# Antibody Fv design against a YCII-related domain-containing protein

The target is a YCII-related domain-containing protein from Alphaproteobacteria.

Target sequence: MAEQSKQGGRPDRPQYYVFWMTNVDPAPEPGKPVDEIRQEHFAYLTDLEARGILLAAGPFMDSDGSRHGAGMMILRASSMADADAIAALEPYRKYGLRTHSPTPWQWAEGSVTQTFRMKAKTFEVV

Starting design, with heavy and light chains each numbered sequentially: VH: EVQLVESGGGLIQPGGSLRLSCVVSGFTISSYDMSWIRQAPGKGLEWVSVILDSGTTLYADSVKGRFTISRDSSQNTLYLQMNSLRAEDTAVYYCARQQAALRAWGQGTLVTVSS VL: DIQMTQSPSPLSASVGDRVTITCQASQDISNNLNWYQQKPGKAPKLLIHDASYLQAGVPSRFSGSGSGTDFTFTISSLQPEDIATYYCQQDFRFPLTFGGGTKVEIK

Backbone model:
Amino acid sequence: MAEQSKQGGRPDRPQYYVFWMTNVDPAPEPGKPVDEIRQEHFAYLTDLEARGILLAAGPFMDSDGSRHGAGMMILRASSMADADAIAALEPYRKYGLRTHSPTPWQWAEGSVTQTFRMKAKTFEVV
Amino acid sequence: EVQLVESGGGLIQPGGSLRLSCVVSGFTISSYDMSWIRQAPGKGLEWVSVILDSGTTLYADSVKGRFTISRDSSQNTLYLQMNSLRAEDTAVYYCARQQAALRAWGQGTLVTVSS
Amino acid sequence: DIQMTQSPSPLSASVGDRVTITCQASQDISNNLNWYQQKPGKAPKLLIHDASYLQAGVPSRFSGSGSGTDFTFTISSLQPEDIATYYCQQDFRFPLTFGGGTKVEIK
């Protein structure tokens, strides 16, 4: 068995928080185009990915491949309050178009495959 | 019509406690993030605390451990319990409803912490 | 924490002048920047949200622009009732933070 890791923010497994995002109906008027909120949402996720906070995000799909605006994101954070604070400023949520709340989650099973293509200078995770 | 009305400010000695209230009307308080913002005399605006619609609370470092934000949805009222008050807590305290920006504000209640 | 720096700190202008206030964030905040007006003895009032969008009921002489770290607030033709202190504020991350304010006076 491996030796116990140092205390202070690096547990044996990272702590994640799952956010189920649902549309608000009726939503308040945001005062700006929803398409622009969508662009800010992508910029927000890009920022979280760059900071090592975002594990994954995406829409839920119906069995026919359509979407109903629901989705989820999975954030790494030190506490539920910290996760909720980060998620609270997600553009759809902060404009009142969506709601969500955190559910603590541990990524206990699964696999990740990394491919580095040196000539093409690309990186791929599967 | 959206309205926010603060009360509970006054003169208190250092180390004392006060509870501020913000009664809201025209909306359900638990459906929005609600913030307290303060302004020391002659100074700028400082965010103090928020209670998110989820019930999660966040605090500025300057008040963490001393102030507690809460709400009572049945009375449509936001609270700020302020303990261990210091002279630097002297300010007008505003409550505000948040939708990205702080869109609706009360008129404020003055807290003076002085010997 | 994200620091917000406003300039000029005081500003004097004549009625009818174009007034420009700038706000700089210590890091990229995209468009997550709001502008408030505060008249003496009154609560702040939201004028502009998300850098450039006027709050309902705000006169069209007020405008905002910018993204990233550099933002500009403009009054196209200063009116006597625009004497106030103007604050920028970011809502990109907690804690929410304000600029130091710009007091606009008629000279």
């Amino acid at each position: 068995m491996a030796e116990q890791s140092k205390q202070g923010g690096r547990p044996d497994r990272p702590q994640y928080y799952v956010f189920w995002m649902t549309n608000v109906d009726p939503a308040p008027e945001p005062g700006k185009p929803v398409d622009e909120i969508r662009q800010e949402h992508f910029a927000y996720l890009t920022d979280l990915e760059a900071r090592g906070i975002l594990l994954a995000a995406g829409p839920f799909m119906d069995s026919d491949g359509s979407r109903h605006g629901a989705g989820m994101m999975i954030l790494r954070a030190s506490s539920m309050a910290d996760a909720d604070a980060i998620a609270a400023l997600e553009p759809y949520r902060k404009y009142g178009l969506r709601t969500h709340s955190p559910t603590p989650w541990q990524w206990a099973e699964g696999s990740v495959t990394q491919t580095f293509r040196m000539k093409a200078k690309t990186f791929e995770v599967v | 019509e959206v309205q926010l009305v603060e009360s509970g400010g006054g003169l208190i000695q250092p180390g004392g406690s006060l509870r501020l209230s913000c009664v809201v009307s025209g909306f359900t308080i638990s459906s929005y993030d609600m913030s307290w913002i303060r302004q020391a005399p002659g100074k700028g605006l400082e965010w103090v605390s928020v209670i998110l619609d989820s019930g999660t609370t966040l605090y500025a470092d300057s008040v963490k451990g001393r102030f507690t934000i809460s709400r009572d949805s049945s009375q449509n009222t936001l609270y700020l319990q302020m303990n261990s008050l210091r002279a630097e807590d002297t300010a007008v305290y505003y409550c505000a409803r948040q939708q990205a920006a702080l869109r609706a504000w009360g008129q404020g209640t003055l807290v003076t912490v002085s010997s | 924490d994200i620091q917000m720096t406003q300039s000029p700190s005081p500003l004097s202008a004549s009625v009818g002048d174009r007034v420009t206030i700038t706000c700089q964030a210590s890091q990229d905040i995209s468009n997550n920047l709001n502008w408030y007006q505060q008249k003496p003895g009154k609560a702040p009032k939201l004028l502009i949200h998300d850098a450039s969008y006027l709050q309902a009921g705000v006169p069209s002489r007020f405008s905002g622009s910018g993204s990233g770290t550099d933002f500009t607030f403009t009054i196209s033709s200063l009116q006597p009732e625009d004497i106030a202190t103007y604050y920028c504020q970011q809502d990109f991350r907690f804690p929410l933070t304000f600029g130091g304010g710009t007091k606009v006076e008629i000279k």

All structures and binding effects reported here come from computation and have not been measured in a laboratory.

## Step 1. Heavy Thr56→Asp and light Asn32→Gly

Under these changes, the interface is predicted to become much weaker, and the starting sequence remains the working design. Heavy Thr56, in CDR-H2, rests against target Ala81 and hydrogen-bonds to Asp84, while light Asn32, in CDR-L1, hydrogen-bonds to target Lys94. The variant cannot be placed reliably on the target. Aspartate may repel Asp84 and glycine has no side chain to offer Lys94, but their effects cannot be separated.

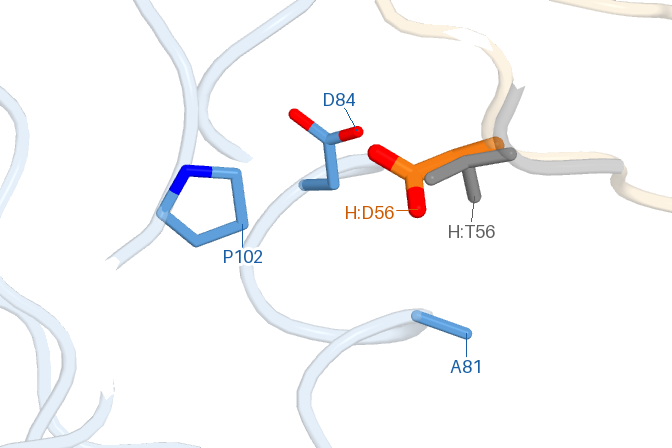
Heavy Thr56→Asp is overlaid on the earlier pose near target Ala81, Asp84 and Pro102, with the old side chain gray, the new one orange and target residues blue. Dashes in these pictures mark polar contacts in a single prediction; the text follows the consensus of the predictions, so the two can differ.

## Step 2. Light Asn31→Val

This variant is dropped, with worse predicted binding. Asparagine at this CDR-L1 position only grazes target Glu40, whereas valine settles against it. Light Asp50 gains a hydrogen bond to target Tyr95, but heavy Gln99 loses its bond to the target Glu29 backbone and light Tyr53 its packing with Glu36. A nonpolar group beside a carboxylate probably offers too little in return.

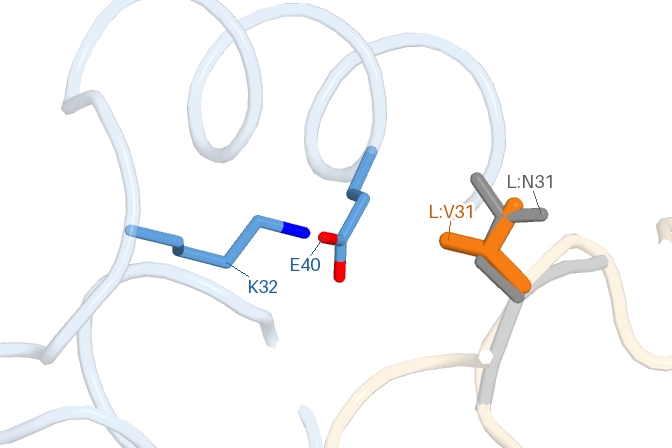
Light Asn31→Val is shown with target Lys32 and Glu40.

## Step 3. Heavy Asp33→Tyr

The computed outcome for target engagement is an improvement, and this variant becomes the working design. Aspartate in CDR-H1 forms a salt bridge with target Arg93. Tyrosine hydrogen-bonds to that arginine and to the target Ala88 backbone, while lying against Ala88 and Lys94. It likely succeeds by keeping a polar link while its ring covers surface that aspartate cannot reach.

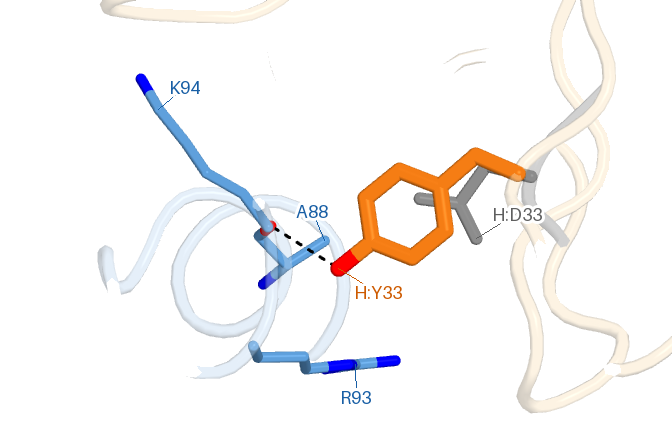
Heavy Asp33→Tyr is shown with target Ala88, Arg93 and Lys94.

## Step 4. Heavy Leu52→Gly and light His49→Tyr

This pair seems to hurt predicted binding severely and is discarded. Leu52, in CDR-H2, covers target Asp84 and Ala88; glycine makes no lasting contact. At framework position 49, tyrosine preserves histidine's bond to the target Gly31 backbone but loses contact with Lys32. Heavy Ser54 and Arg103 also lose hydrogen bonds to target Asp84 and the Pro30 backbone, respectively. The space left by leucine is a plausible cause, though neither change is tested alone.

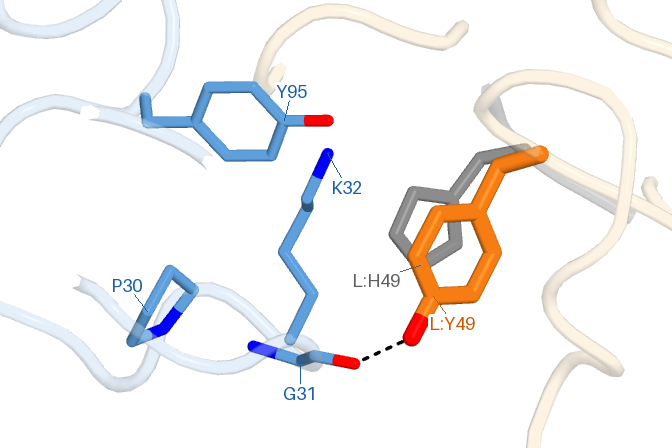
Light His49→Tyr is shown with target Pro30, Gly31, Lys32 and Tyr95.

## Step 5. Light Arg93→Ile

With this change, the modelled interface becomes neither stronger nor weaker, so the working design stands. The CDR-L3 arginine lies against target Arg51, bringing positive charges together. Isoleucine removes that pairing but only brushes target Leu89, so the relief from repulsion may be offset by lost packing.

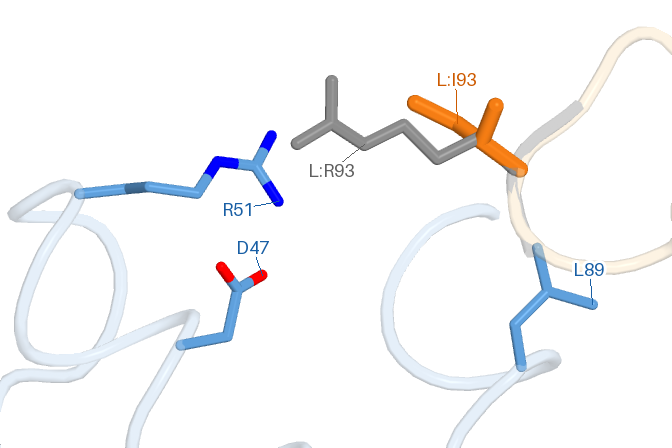
Light Arg93→Ile is shown with target Asp47, Arg51 and Leu89.

## Step 6. Heavy Ala100→Leu and light Tyr53→Thr

This variant is rejected, as it is predicted to bind far worse. Ala100, in CDR-H3, fits against target Lys94 and Tyr95 and forms a backbone-to-backbone hydrogen bond with Lys94. Leucine loses that bond and reaches target Pro30, while neighboring heavy Gln99 loses its bonds to the target backbone. In CDR-L2, threonine gives up tyrosine's contacts with target Lys32, Pro33 and Glu36 and only skims Gly31. Either disruption could contribute.

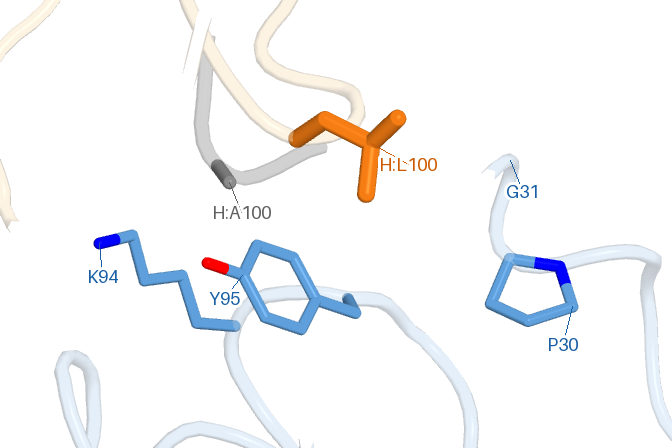
Heavy Ala100→Leu is shown with target Pro30, Gly31, Lys94 and Tyr95.

## Step 7. Heavy Ala101→Ser and light Arg93→Ile

Predicted engagement is essentially unchanged, and neither change is kept. Heavy position 101, in CDR-H3, has no persistent target contact as alanine or serine, so the added hydroxyl appears to have no target partner. Light Ile93 again removes the like-charge pairing and only lightly meets target Arg51 and Leu89.

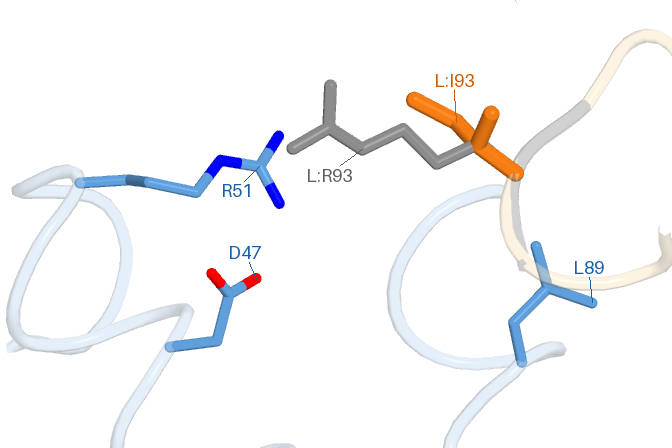
Light Arg93→Ile is shown with target Asp47, Arg51 and Leu89.

## Step 8. Light Ser30→Arg and light Arg93→Gly

These changes seem to help binding in the model, and both enter the working design. Ser30, in CDR-L1, makes no regular target contact, whereas arginine just reaches target Ala43, Tyr44 and Asp47. Gly93 removes the positive charge beside target Arg51. Light Asp50 gains packing and a hydrogen bond with target Tyr95, and light Asp91 closes against Lys94, although light Asn32 loses its bond to Lys94 and light His49 its contact with Lys32. Better charge placement or a more flexible loop may help, but neither change can be credited individually.

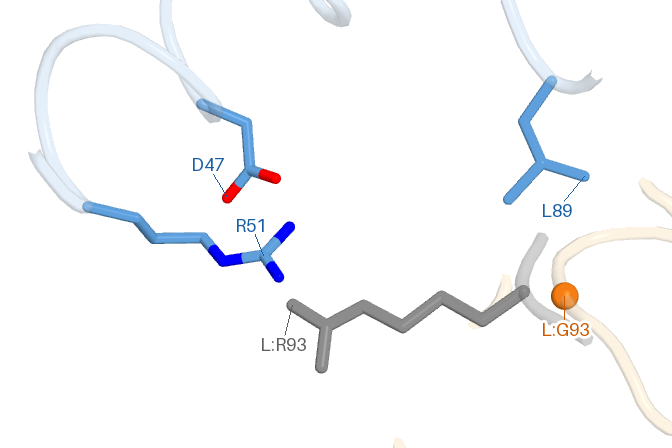
Light Arg93→Gly is shown with target Asp47, Arg51 and Leu89.

## Step 9. Light Asp50→Asn and light Leu96→Phe

Under this pair, predicted interface strength stays about the same, and the working design is retained. In CDR-L2, asparagine trades the salt bridge with target Lys32 for a hydrogen bond, keeps the bond to Tyr95 and removes a like charge near Glu40. In CDR-L3, phenylalanine reaches target Leu89, which leucine does not. The gains and losses may cancel.

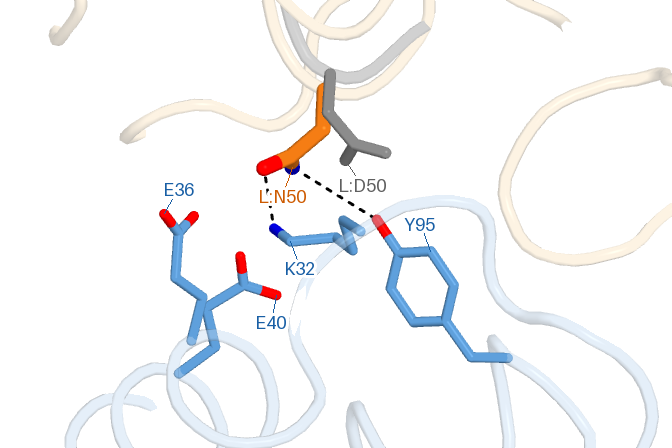
Light Asp50→Asn is shown with target Lys32, Glu36, Glu40 and Tyr95.

## Step 10. Light Phe94→Met

This variant brings no predicted gain or loss and is set aside. Both side chains at this CDR-L3 position rest on target Leu89, although light Asp91 loses its packing with target Lys94 in the variant. The site appears to accept a sizable hydrophobic group, aromatic or not.

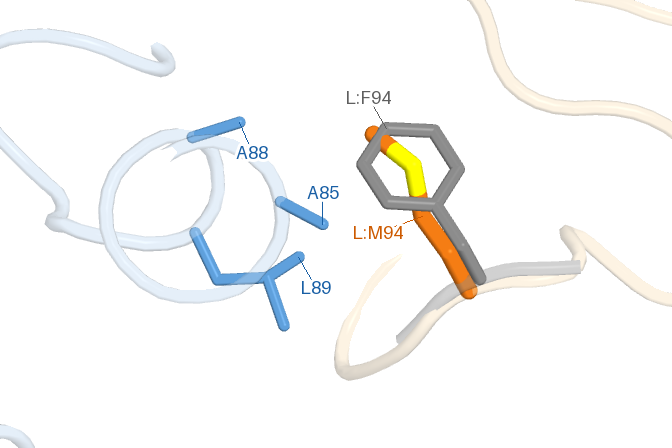
Light Phe94→Met is shown with target Ala85, Ala88 and Leu89.

## Step 11. Heavy Thr56→His and heavy Gln99→Gly

The modelled result for engagement is a loss, so the pair is not adopted. Histidine preserves threonine's contacts with target Ala81 and Asp84 and adds Met80. Glycine, in CDR-H3, loses glutamine's hydrogen bonds to the backbone of target Glu29 and Tyr95, and light Asp50 also loses its bond to Tyr95. The contacts point toward the missing glutamine, without isolating it as the cause.

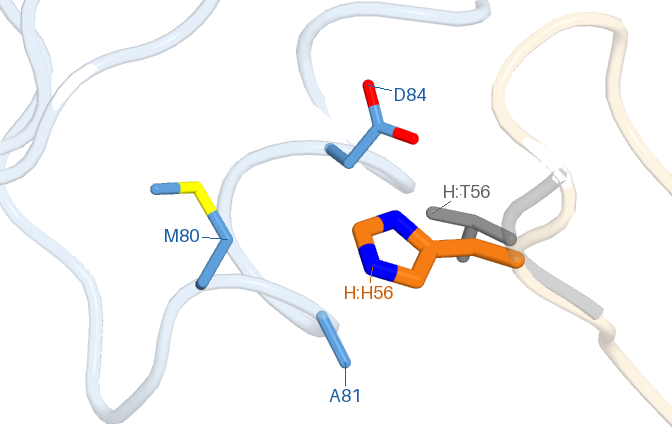
Heavy Thr56→His is shown with target Met80, Ala81 and Asp84.

## Step 12. Heavy Tyr33→Lys and heavy Asp53→Pro

Together these appear very damaging to predicted binding, and neither is carried forward. Lysine retains only glancing contact with target Ala88 and Lys94, losing tyrosine's hydrogen bonds. Proline, in CDR-H2, removes the salt bridge to target Arg93, and heavy Ser54 loses its bond to the same residue. Stripping Arg93 of its partners while placing a positive charge nearby probably explains the decline.

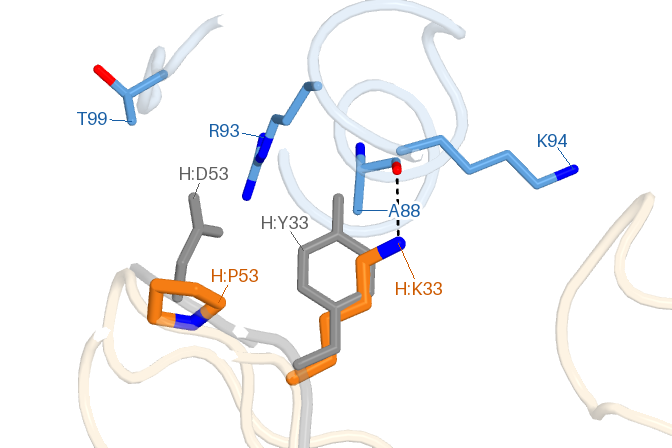
Heavy Tyr33→Lys and Asp53→Pro are shown with target Ala88, Arg93, Lys94 and Thr99.

## Step 13. Light Tyr53→Leu

With leucine here, the interface is expected to be about as strong as before, and the working design keeps tyrosine. Leucine maintains packing with target Lys32 but gives up Pro33 and the hydrogen bond to Glu36. Those contacts therefore seem dispensable, at least while Lys32 stays covered.

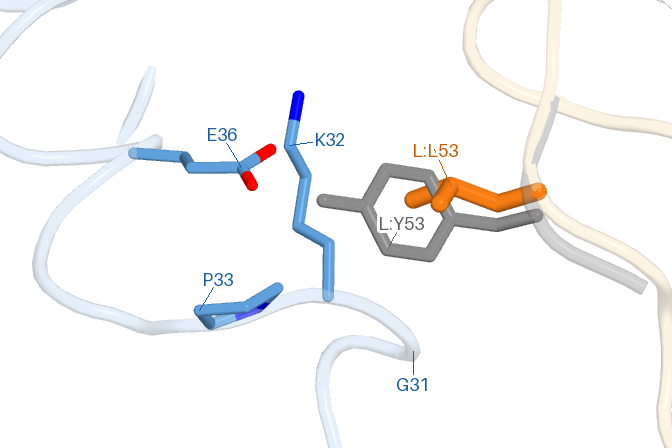
Light Tyr53→Leu is shown with target Gly31, Lys32, Pro33 and Glu36.

## Step 14. Heavy Ala100→Glu and light Phe92→Leu

This variant shows neither gain nor loss in computed binding and is not kept. Glutamate preserves alanine's backbone bond to target Lys94 and its fit against Lys94 and Tyr95, so a longer side chain can be accommodated. Light position 92, in CDR-L3, remains only marginally in contact with target Leu89 and Lys94.

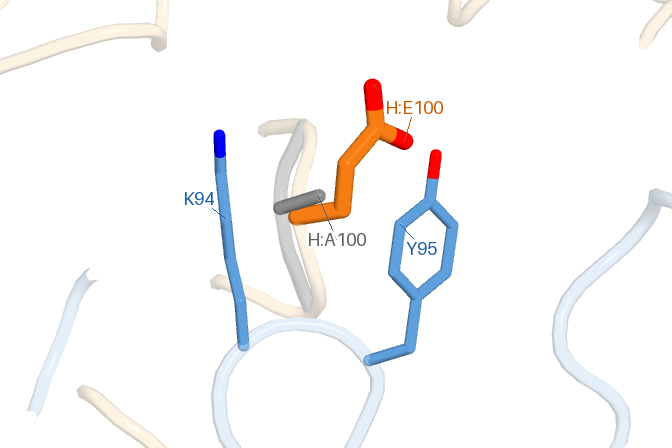
Heavy Ala100→Glu is shown with target Lys94 and Tyr95.

## Step 15. Heavy Tyr32→His and light Gly93→Thr

The predicted effect on engagement is negligible, leaving the working design as it is. Histidine in CDR-H1 loses tyrosine's faint contact with target Pro28, and threonine, like glycine, only grazes target Leu89. Both positions look peripheral, and glycine does not appear essential at light 93.

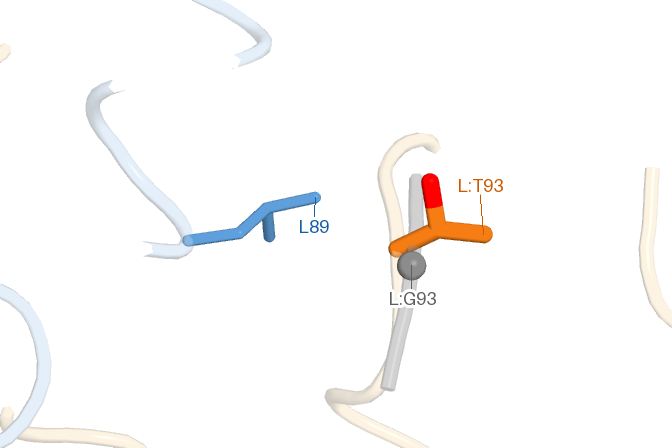
Light Gly93→Thr is shown with target Leu89.

## Step 16. Heavy Ala100→Trp

This change seems to hurt predicted binding and is rejected. Tryptophan keeps the backbone bond to target Lys94 and spreads over Glu29, Pro30, Gly31 and Tyr95. However, heavy Gln99 loses its bonds to the target backbone, and heavy Tyr33 its packing with Lys94. The leucine variant in step 6 suffers these losses too, while the glutamate variant does not, suggesting that hydrophobic bulk reaching toward Pro30 displaces useful neighbors.

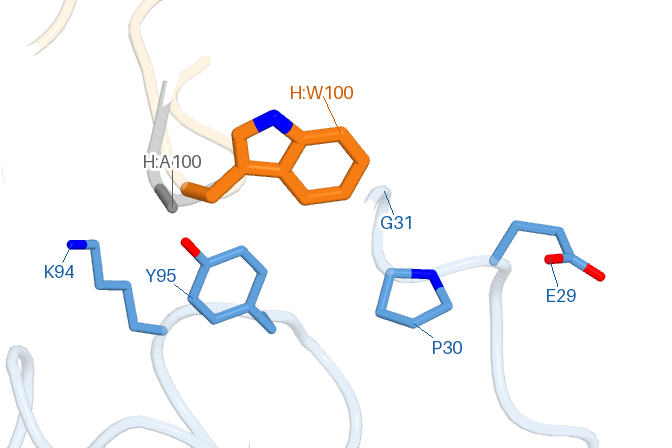
Heavy Ala100→Trp is shown with target Glu29, Pro30, Gly31, Lys94 and Tyr95.

## Final design

The best design is the one from step 8, carrying heavy Asp33→Tyr, light Ser30→Arg and light Arg93→Gly. It is predicted to bind far better than the starting design, and its interface is modelled with confidence.

Final sequence: VH: EVQLVESGGGLIQPGGSLRLSCVVSGFTISSYYMSWIRQAPGKGLEWVSVILDSGTTLYADSVKGRFTISRDSSQNTLYLQMNSLRAEDTAVYYCARQQAALRAWGQGTLVTVSS VL: DIQMTQSPSPLSASVGDRVTITCQASQDIRNNLNWYQQKPGKAPKLLIHDASYLQAGVPSRFSGSGSGTDFTFTISSLQPEDIATYYCQQDFGFPLTFGGGTKVEIK

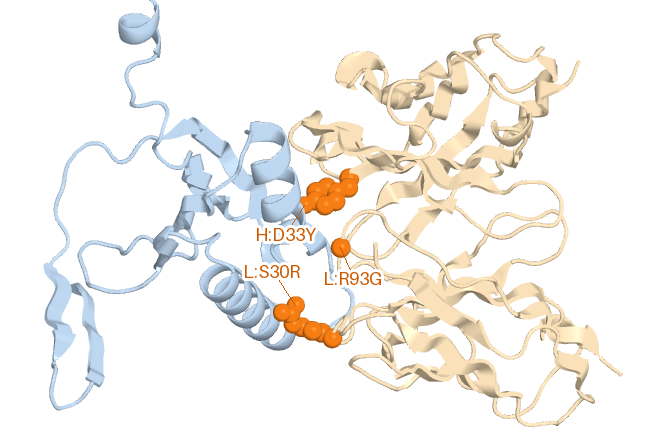
The whole final complex is shown with the target pale blue, the binder pale orange and side chains that differ from the start as orange spheres.

## What the predictions favor

The interface centers on target Arg93, Lys94 and Tyr95. The predictions favor tyrosine at heavy 33, combining packing with hydrogen bonds, and retain acidic partners at heavy 53 for Arg93 and light 91 for Lys94. Heavy Gln99 supplies an amide for the target backbone, and heavy 100 needs a residue that leaves those bonds intact, such as alanine or glutamate.

Along the target helix from Ala81 to Leu89, the favored design has hydrophobic side chains at heavy 52, heavy 58 and light 94, with hydrogen-bonding groups at heavy 54 and 56 facing Asp84. Target Lys32 accepts aspartate or asparagine at light 50 and tyrosine or leucine at light 53. Light Arg30 is favored jointly with a small, uncharged residue at light 93.

The predictions argue against tryptophan at heavy 100 and valine at light 31. On the less direct evidence of paired changes, they also discourage leucine at heavy 100, glycine at heavy 52 or 99, removing the partners of target Arg93, and placing like charges beside target Asp84 or Arg93.